The target is a hemoglobin-like flavoprotein from Reichenbachiella, and the sequence used here may be just one domain of it. The binding site spreads across neighboring helices and a short loop, mixing nonpolar side chains with charged and polar ones.

Target sequence: MKELTSREIQVLKKSWKDMAPRLHEMTACFYNNLYSIDRALVPSFSDQLAMYKQADKALYSIGFLIASLENLLIANAGIRKIFSEYGATHKKIKLSDSSKVIKAFILAAKSTLRDEWSNETSICWYRLFTILLELLNNRMTYTRPEHLRI

The starting minibinder has 74 residues and presents a four-stranded sheet to this surface.

Starting sequence: MKNVAERQVGGITLQAAWDPDIDTIYVAVFDEEYDDLYMYKTPAEASTERELRRAFRRAFREALRAYRRYRAAQ

Predicted structure:
Amino acid sequence: MKELTSREIQVLKKSWKDMAPRLHEMTACFYNNLYSIDRALVPSFSDQLAMYKQADKALYSIGFLIASLENLLIANAGIRKIFSEYGATHKKIKLSDSSKVIKAFILAAKSTLRDEWSNETSICWYRLFTILLELLNNRMTYTRPEHLRI
Amino acid sequence: MKNVAERQVGGITLQAAWDPDIDTIYVAVFDEEYDDLYMYKTPAEASTERELRRAFRRAFREALRAYRRYRAAQ
Repeated sequence: MKELTSREIQVLKKSWKDMAPRLHEMTACFYNNLYSIDRALVPSFSDQLAMYKQADKALYSIGFLIASLENLLIANAGIRKIFSEYGATHKKIKLSDSSKVIKAFILAAKSTLRDEWSNETSICWYRLFTILLELLNNRMTYTRPEHLRI
Repeated sequence: MKNVAERQVGGITLQAAWDPDIDTIYVAVFDEEYDDLYMYKTPAEASTERELRRAFRRAFREALRAYRRYRAAQ
């Protein structure tokens, strides 16, 4: 598996800083995009508040991922649980549907951030999600590092 | 300086990551008994590895306490 470069990490961290204050706006756009791609993947939210509660969990989860960029192999268990929680919330979403979810996300970020979002940014986020999917498919052996214990 | 850490307390696993650009530790809490993820964040400044290890230990204690309150309220 090819690691993220220093430039790619810089792009991801910068775009996350731009994205985080607007996550609620992006969440609505994300679900609209996902509906257009495959409406079976979109959950039935009872109201806008329920959707925003999901967005808040996503905010902390993405913050965790961004903070983990230099150590993705070590953060494997947390990454797996984040994807598992997403699947539980969105019922019957399989790993094979991940390309649709990734596309919906990148389109939402692009439409929300407009001129602050570049083609390079899209490529970096696509690369990140590809690496995360490879981790989930157990392409790399997870070993619990002793140095992570306090 | 390593910016990630992990702690296990019984069936609960806590994984933390420190973002020095915004002085924040994020903690992912997952419990083998339940089928959801609890996320926690707390401010954390550190200039040395010793300070960072201390900040992680504090973040884990806070996250576990917050998680247990969350679970009790369910």

Nothing here is measured: all structures and effects on binding are computed predictions. Each round mutates the running best, which at first is the starting design. Mutations always refer to the binder, and target residues are marked as such.

Round 1. Statement: A16T with R57Y would impair recognition of the target. True?

Prediction: True, and severely; the model cannot place the variant with confidence. A16, on strand 2, only grazes target F64, while R57, in the binder's helix, rests against target I150. Branched threonine or a rigid tyrosine ring may fit poorly, but these modest contacts do not explain so large a loss.

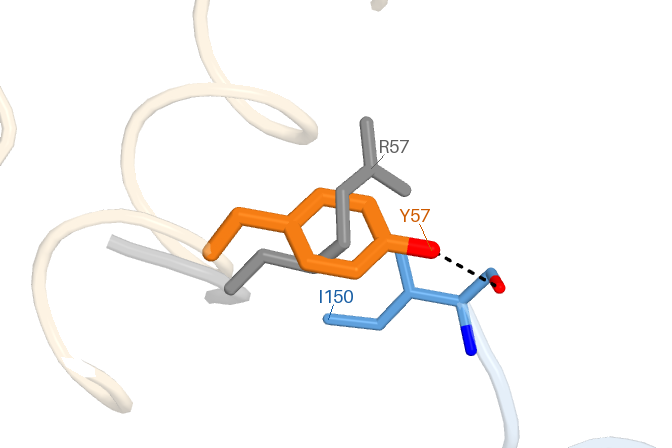
R57Y near target I150, with the old side chain gray, the new one orange and target residues blue, as in all close-ups. In every panel, a dashed line is a polar contact in that particular model; the text goes by what most predictions agree on, which may be fewer bonds.

Round 2. Does the V4L, E6K variant hold on to the target more tightly?

Prediction: Seemingly not; it fares far worse, with no reliable pose. On strand 1, V4 nestles against target N71, I74 and L148. E6 forms a salt bridge with target R144 and hydrogen bonds with target Y142 and the L148 backbone. Lysine could turn that attraction into repulsion, and leucine needs more room than valine.

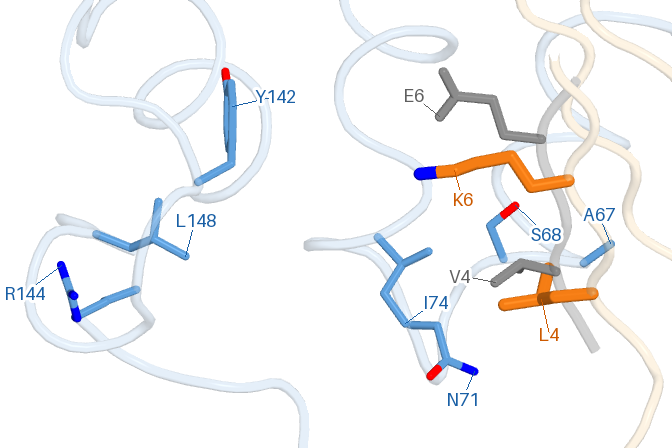
V4L and E6K among target N71, I74, Y142, R144 and L148.

Round 3. Where does the Y26H, F30Y variant land relative to the running best?

Prediction: Far below it, with no convincing complex. Both positions lie on strand 3, Y26 against target Y60, G63 and F64, and F30 against target A77, G78 and K81. Each replacement is more polar, which may weaken this packing.

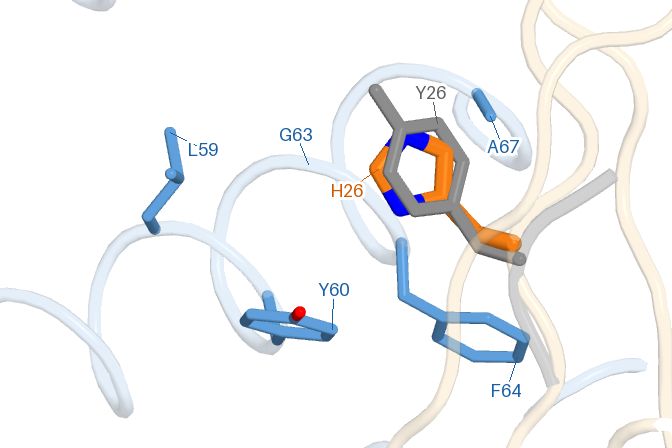
Y26H beside target Y60, G63 and F64.

Round 4. Statement: Q8I with Y26F would impair recognition. True?

Prediction: True; recognition falls sharply and the pose becomes uncertain. Q8, on strand 1, only brushes target R144. Phenylalanine keeps the ring that Y26 lays against target Y60 and F64, so the missing hydroxyl may matter, although Q8I could also be responsible.

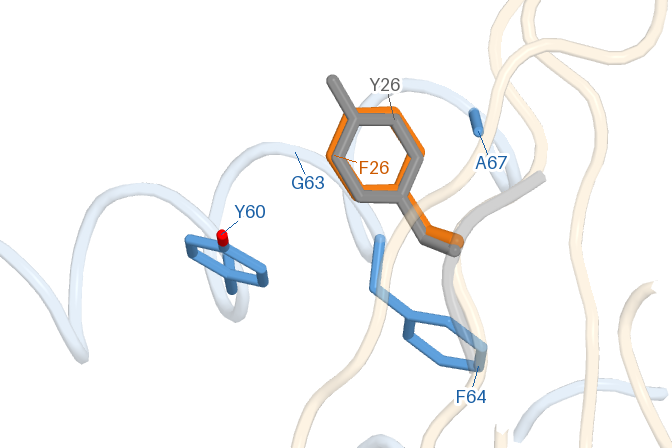
Y26F with target Y60, G63, F64 and A67.

Round 5. Does the E6A, Y26E variant grip the target more tightly?

Prediction: Seemingly not; it does much worse and finds no dependable pose. Alanine cannot form the salt bridge from position 6 to target R144. Glutamate at 26 replaces a ring with a charge beside target F64, where shedding water would probably be costly.

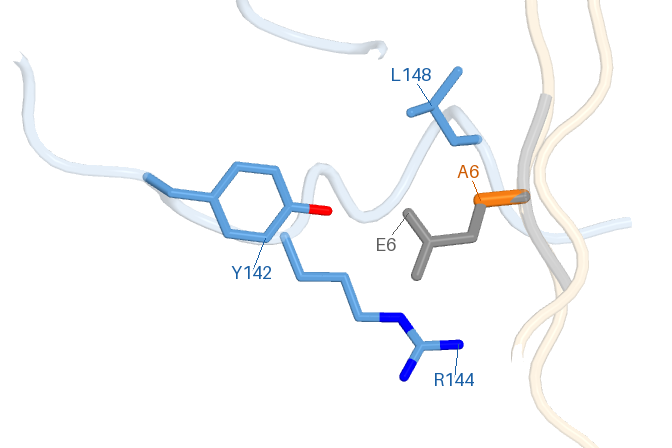
E6A near target Y142, R144 and L148, with the variant laid onto the earlier design's pose.

Round 6. Where does the A28N, K41R variant land relative to the running best?

Prediction: Far below it, without a trustworthy pose. A28, on strand 3, touches target F64, and K41, on strand 4, lies against target Y60. Asparagine may crowd a nonpolar spot, while arginine keeps the charge but has a broader tip.

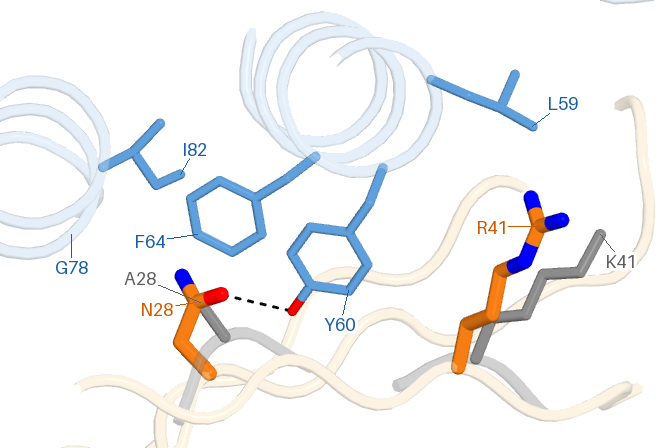
A28N and K41R near target Y60, F64 and I82.

Round 7. Statement: N3Q with E6D would impair recognition. True?

Prediction: True, markedly so; no clear binding pose emerges. N3, in the opening loop, hydrogen bonds to target N71 and the backbone of target A67, while E6 reaches target R144. Both mutations keep the functional group but change its reach by one carbon, which suggests that geometry matters for at least one.

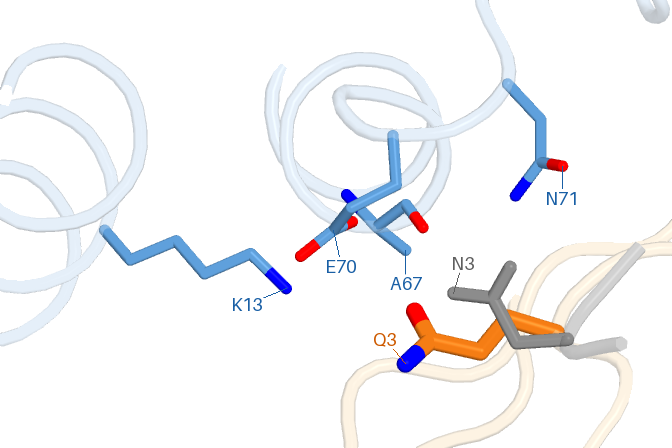
N3Q beside target A67, E70 and N71.

Round 8. Does the K2M, Q15F, F30M, F60W variant hold on more tightly?

Prediction: Seemingly yes, and it becomes the running best. Position 2 moves from target H147 to target N71 and I74. On strand 2, Q15 had touched target F64 and A77 and hydrogen bonded to the target backbone; F15 instead lays a ring against target F64, G78 and K81. M30 shifts to target E85 and Y86, and W60, in the helix, gives up the contact with target I150.

Elsewhere, binder I22 meets target K17, binder A28 switches from target F64 to I82, and binder D35 loses its salt bridge with target K81. Better nonpolar packing may outweigh the lost polar bonds, but no single mutation can take the credit.

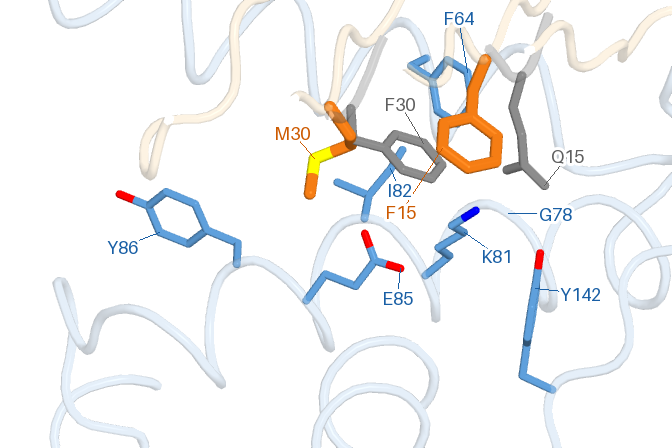
Q15F and F30M among target F64, G78, K81, E85 and Y86.

Round 9. Where does the R7K, M30F variant land relative to the running best?

Prediction: Above it, so both mutations are kept. Position 7, on strand 1, has no lasting target contact before or after. The restored F30 leaves target E85 and Y86 for target K81 and I82. A ring plausibly suits the carbon chains of lysine and isoleucine, though an indirect effect of R7K remains possible.

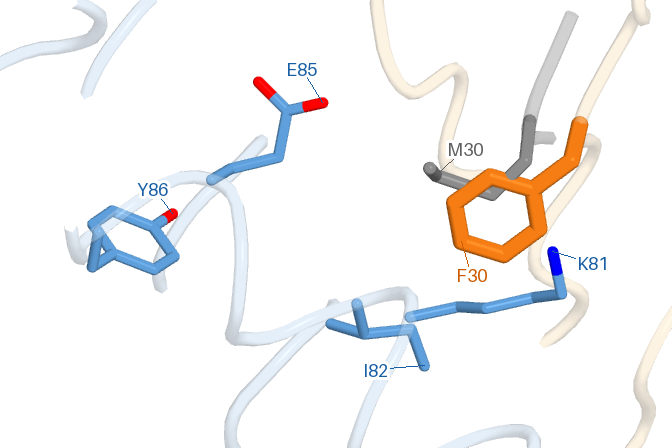
M30F with target K81, I82, E85 and Y86.

Round 10. Statement: A17L, D35Y, L37Q and K41Y together would impair recognition. True?

Prediction: True, heavily; the model settles on no credible complex. A17, on strand 2, sits against target F64 and A67, where leucine may not fit. On strand 4, L37 packs against target K57, I82 and E85, so glutamine brings polarity next to an isoleucine. The tyrosines add rings where D35 skims target E85 and K41 meets target Y60.

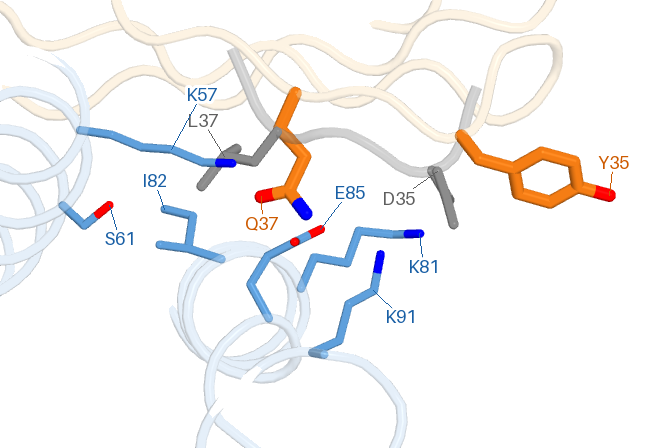
L37Q and D35Y near target K57, I82 and E85, with the variant laid onto the earlier design's pose.

Round 11. Does the F30L, D35H, K41V variant hold the target more tightly?

Prediction: Seemingly not; it is far worse, and its placement is unreliable. Leucine removes the flat ring from target K81 and I82, valine shortens the side chain beside target Y60, and histidine removes a negative charge at a marginal contact. Reduced packing is one possible cause.

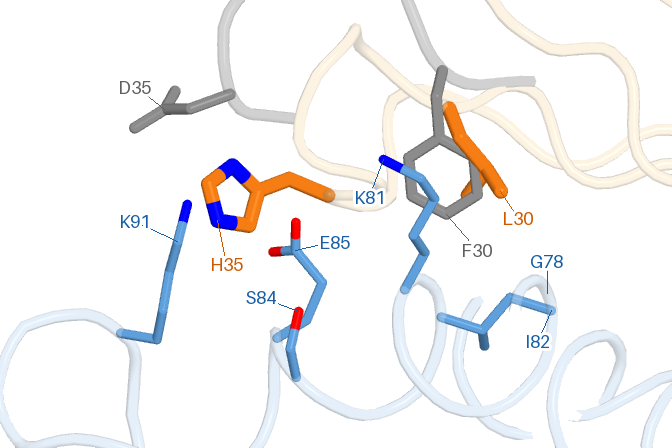
F30L and D35H near target K81, I82 and E85, with the variant laid onto the earlier design's pose.

Round 12. Where does the M2S, F30Y variant land relative to the running best?

Prediction: About on par, so the running best stays. S2 touches target N71 where M2 touched I74, and Y30 keeps target K81 but loses I82. Binder N3 loses its hydrogen bonds, and a salt bridge between binder D36 and target K57 opens. Tyrosine thus seems tolerable at 30, pointing to Y26H as the likelier problem in round 3, although the surrounding sequence differs.

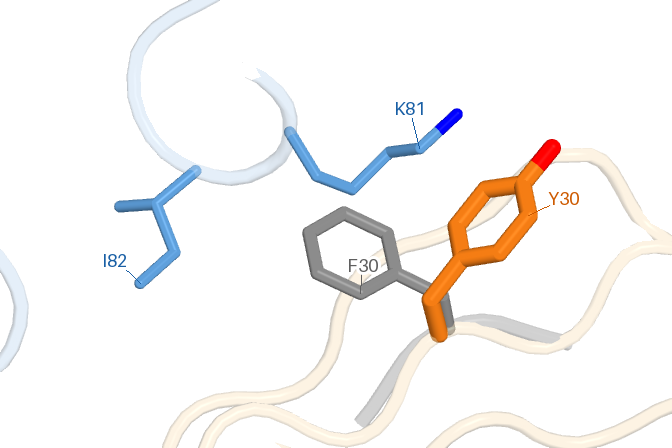
F30Y beside target K81 and I82.

Round 13. Statement: A28I with K41I would impair recognition. True?

Prediction: True, and by a wide margin. I28 adds target F64 to its contact with I82, and I41 still touches target Y60. However, binder N3 loses its hydrogen bonds, and binder Y26 loses one that it makes to target W16 in the running best. Extra bulk may nudge the sheet out of position, costing more than the added contact gains.

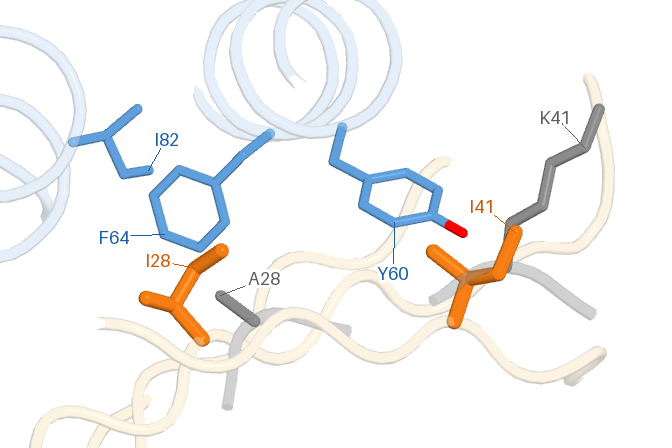
A28I and K41I with target Y60, F64 and I82.

Round 14. Does the A17L, Y40M variant grip more tightly?

Prediction: Seemingly not; it drops steeply and has no well-defined pose. Y40, on strand 4, hardly reaches target Y60, whereas A17 directly faces target F64 and A67. A17L also features in the loss of round 10, suggesting limited room there, though it is never tested alone.

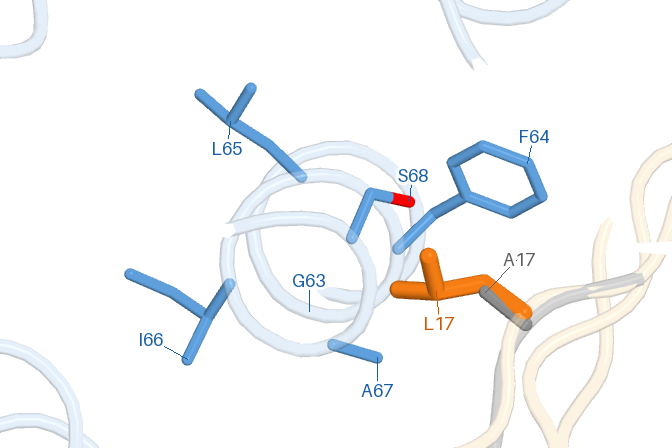
A17L near target F64, A67 and S68, with the variant laid onto the earlier design's pose.

Round 15. Where does the F15L, D35G, K41A variant land relative to the running best?

Prediction: Far below it. F15 spans target F64, A77, G78 and K81, but L15 reaches only F64. G35 makes no stable contact, while A41 still touches target Y60. The binder also loses its hydrogen bond to target W16 and its salt bridge to target K57. Leucine may be too small to bridge the two target helices, though the other mutations could contribute.

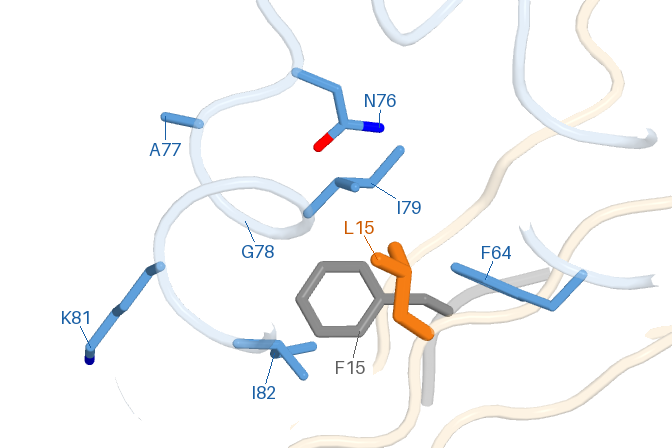
F15L among target F64, A77, G78 and K81.

Round 16. Statement: A16G, D19N and A28G together would impair recognition. True?

Prediction: Not true; recognition improves, and this becomes the running best. G16 still just grazes target F64, and G28 largely withdraws from target I82. N19, on strand 2, keeps target A67 but loses the aspartate's salt bridge with target K13. Binder M2, A5 and E6 gain packing against target L148, I150 and R144, respectively, while binder V4 leaves target I74 and the salt bridge to target K57 breaks. Smaller side chains may let the sheet settle differently, but the contacts give no clear explanation.

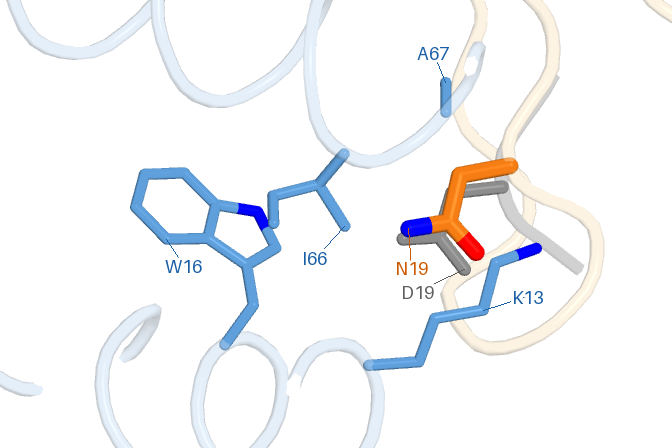
D19N near target K13, W16, I66 and A67.

Round 17. Does the F15Y, G28N, F30M variant hold on more tightly?

Prediction: Seemingly not; its grip loosens greatly. Y15 keeps target F64, A77 and G78 but loses K81, which position 30 still touches as methionine. N28 now presses on target F64. Binder Y26 loses its hydrogen bond to target W16, and binder L37 parts from target K57. Since M30 is part of the gain in round 8, crowding at 28 or the new hydroxyl at 15 looks more suspect.

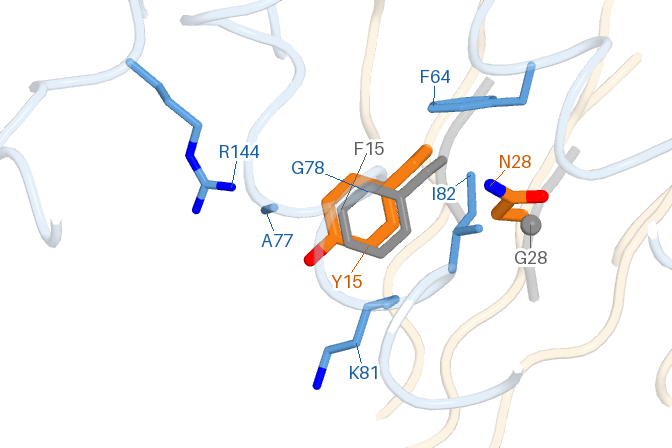
F15Y and G28N among target F64, A77, G78, K81 and I82.

Round 18. Where does the N19M, L37I variant land relative to the running best?

Prediction: Above it, and both mutations are kept. N19 touched only target A67, whereas M19 also reaches target K13, W16 and I66, a largely nonpolar patch that plausibly suits its flexible chain. I37 keeps target I82 but gives up packing and a backbone hydrogen bond with target K57. Binder D36 regains its salt bridge to that lysine, binder V4 returns to target I74, and binder E6 lets go of target R144. The two mutations' contributions cannot be separated.

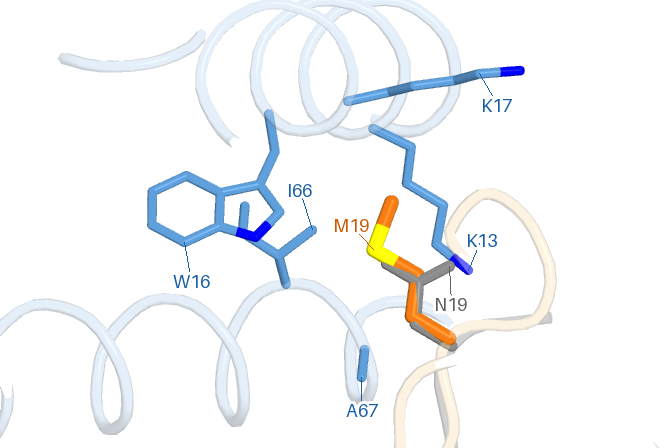
N19M with target K13, W16, K17, I66 and A67.

The round 18 design is the overall best, predicted to be far better than the start and to have a confidently modelled interface. It carries K2M, R7K, Q15F, A16G, D19M, A28G, L37I and F60W, with phenylalanine restored at 30.

Final sequence: MMNVAEKQVGGITLFGAWMPDIDTIYVGVFDEEYDDIYMYKTPAEASTERELRRAFRRAWREALRAYRRYRAAQ

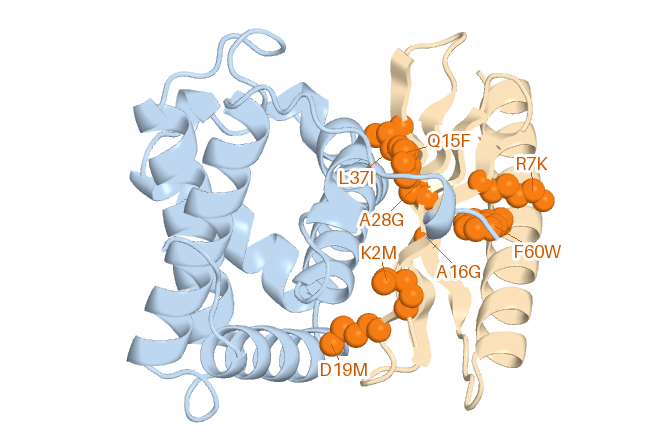
The final complex, with the target pale blue, the binder pale orange and side chains that differ from the start as orange spheres.

What does this target want from a binder? Because mutations always come in groups, the preferences are inferences. The predictions favor aromatic rings around target F64: phenylalanine at binder position 15, reaching toward target K81, and tyrosine at 26, packing against target Y60 and hydrogen bonding to target W16. They favor another ring at 30 against target K81, and small residues at 17 and 28.

Around this center, the favored binder has nonpolar side chains: M19 by target W16 and I66, I37 and M39 by target I82, and M2 and V4 by target I74. Binder N3 supplies hydrogen bonds at target A67 and N71, and binder D36 pairs with target K57.

The predictions argue against bulk at binder positions 17 and 28 and against replacing F15 or Y26. Every variant that changes binder E6, D35 or K41 also fares far worse, so these are best left alone, even though E6 and D35 make no notable contact in the final model.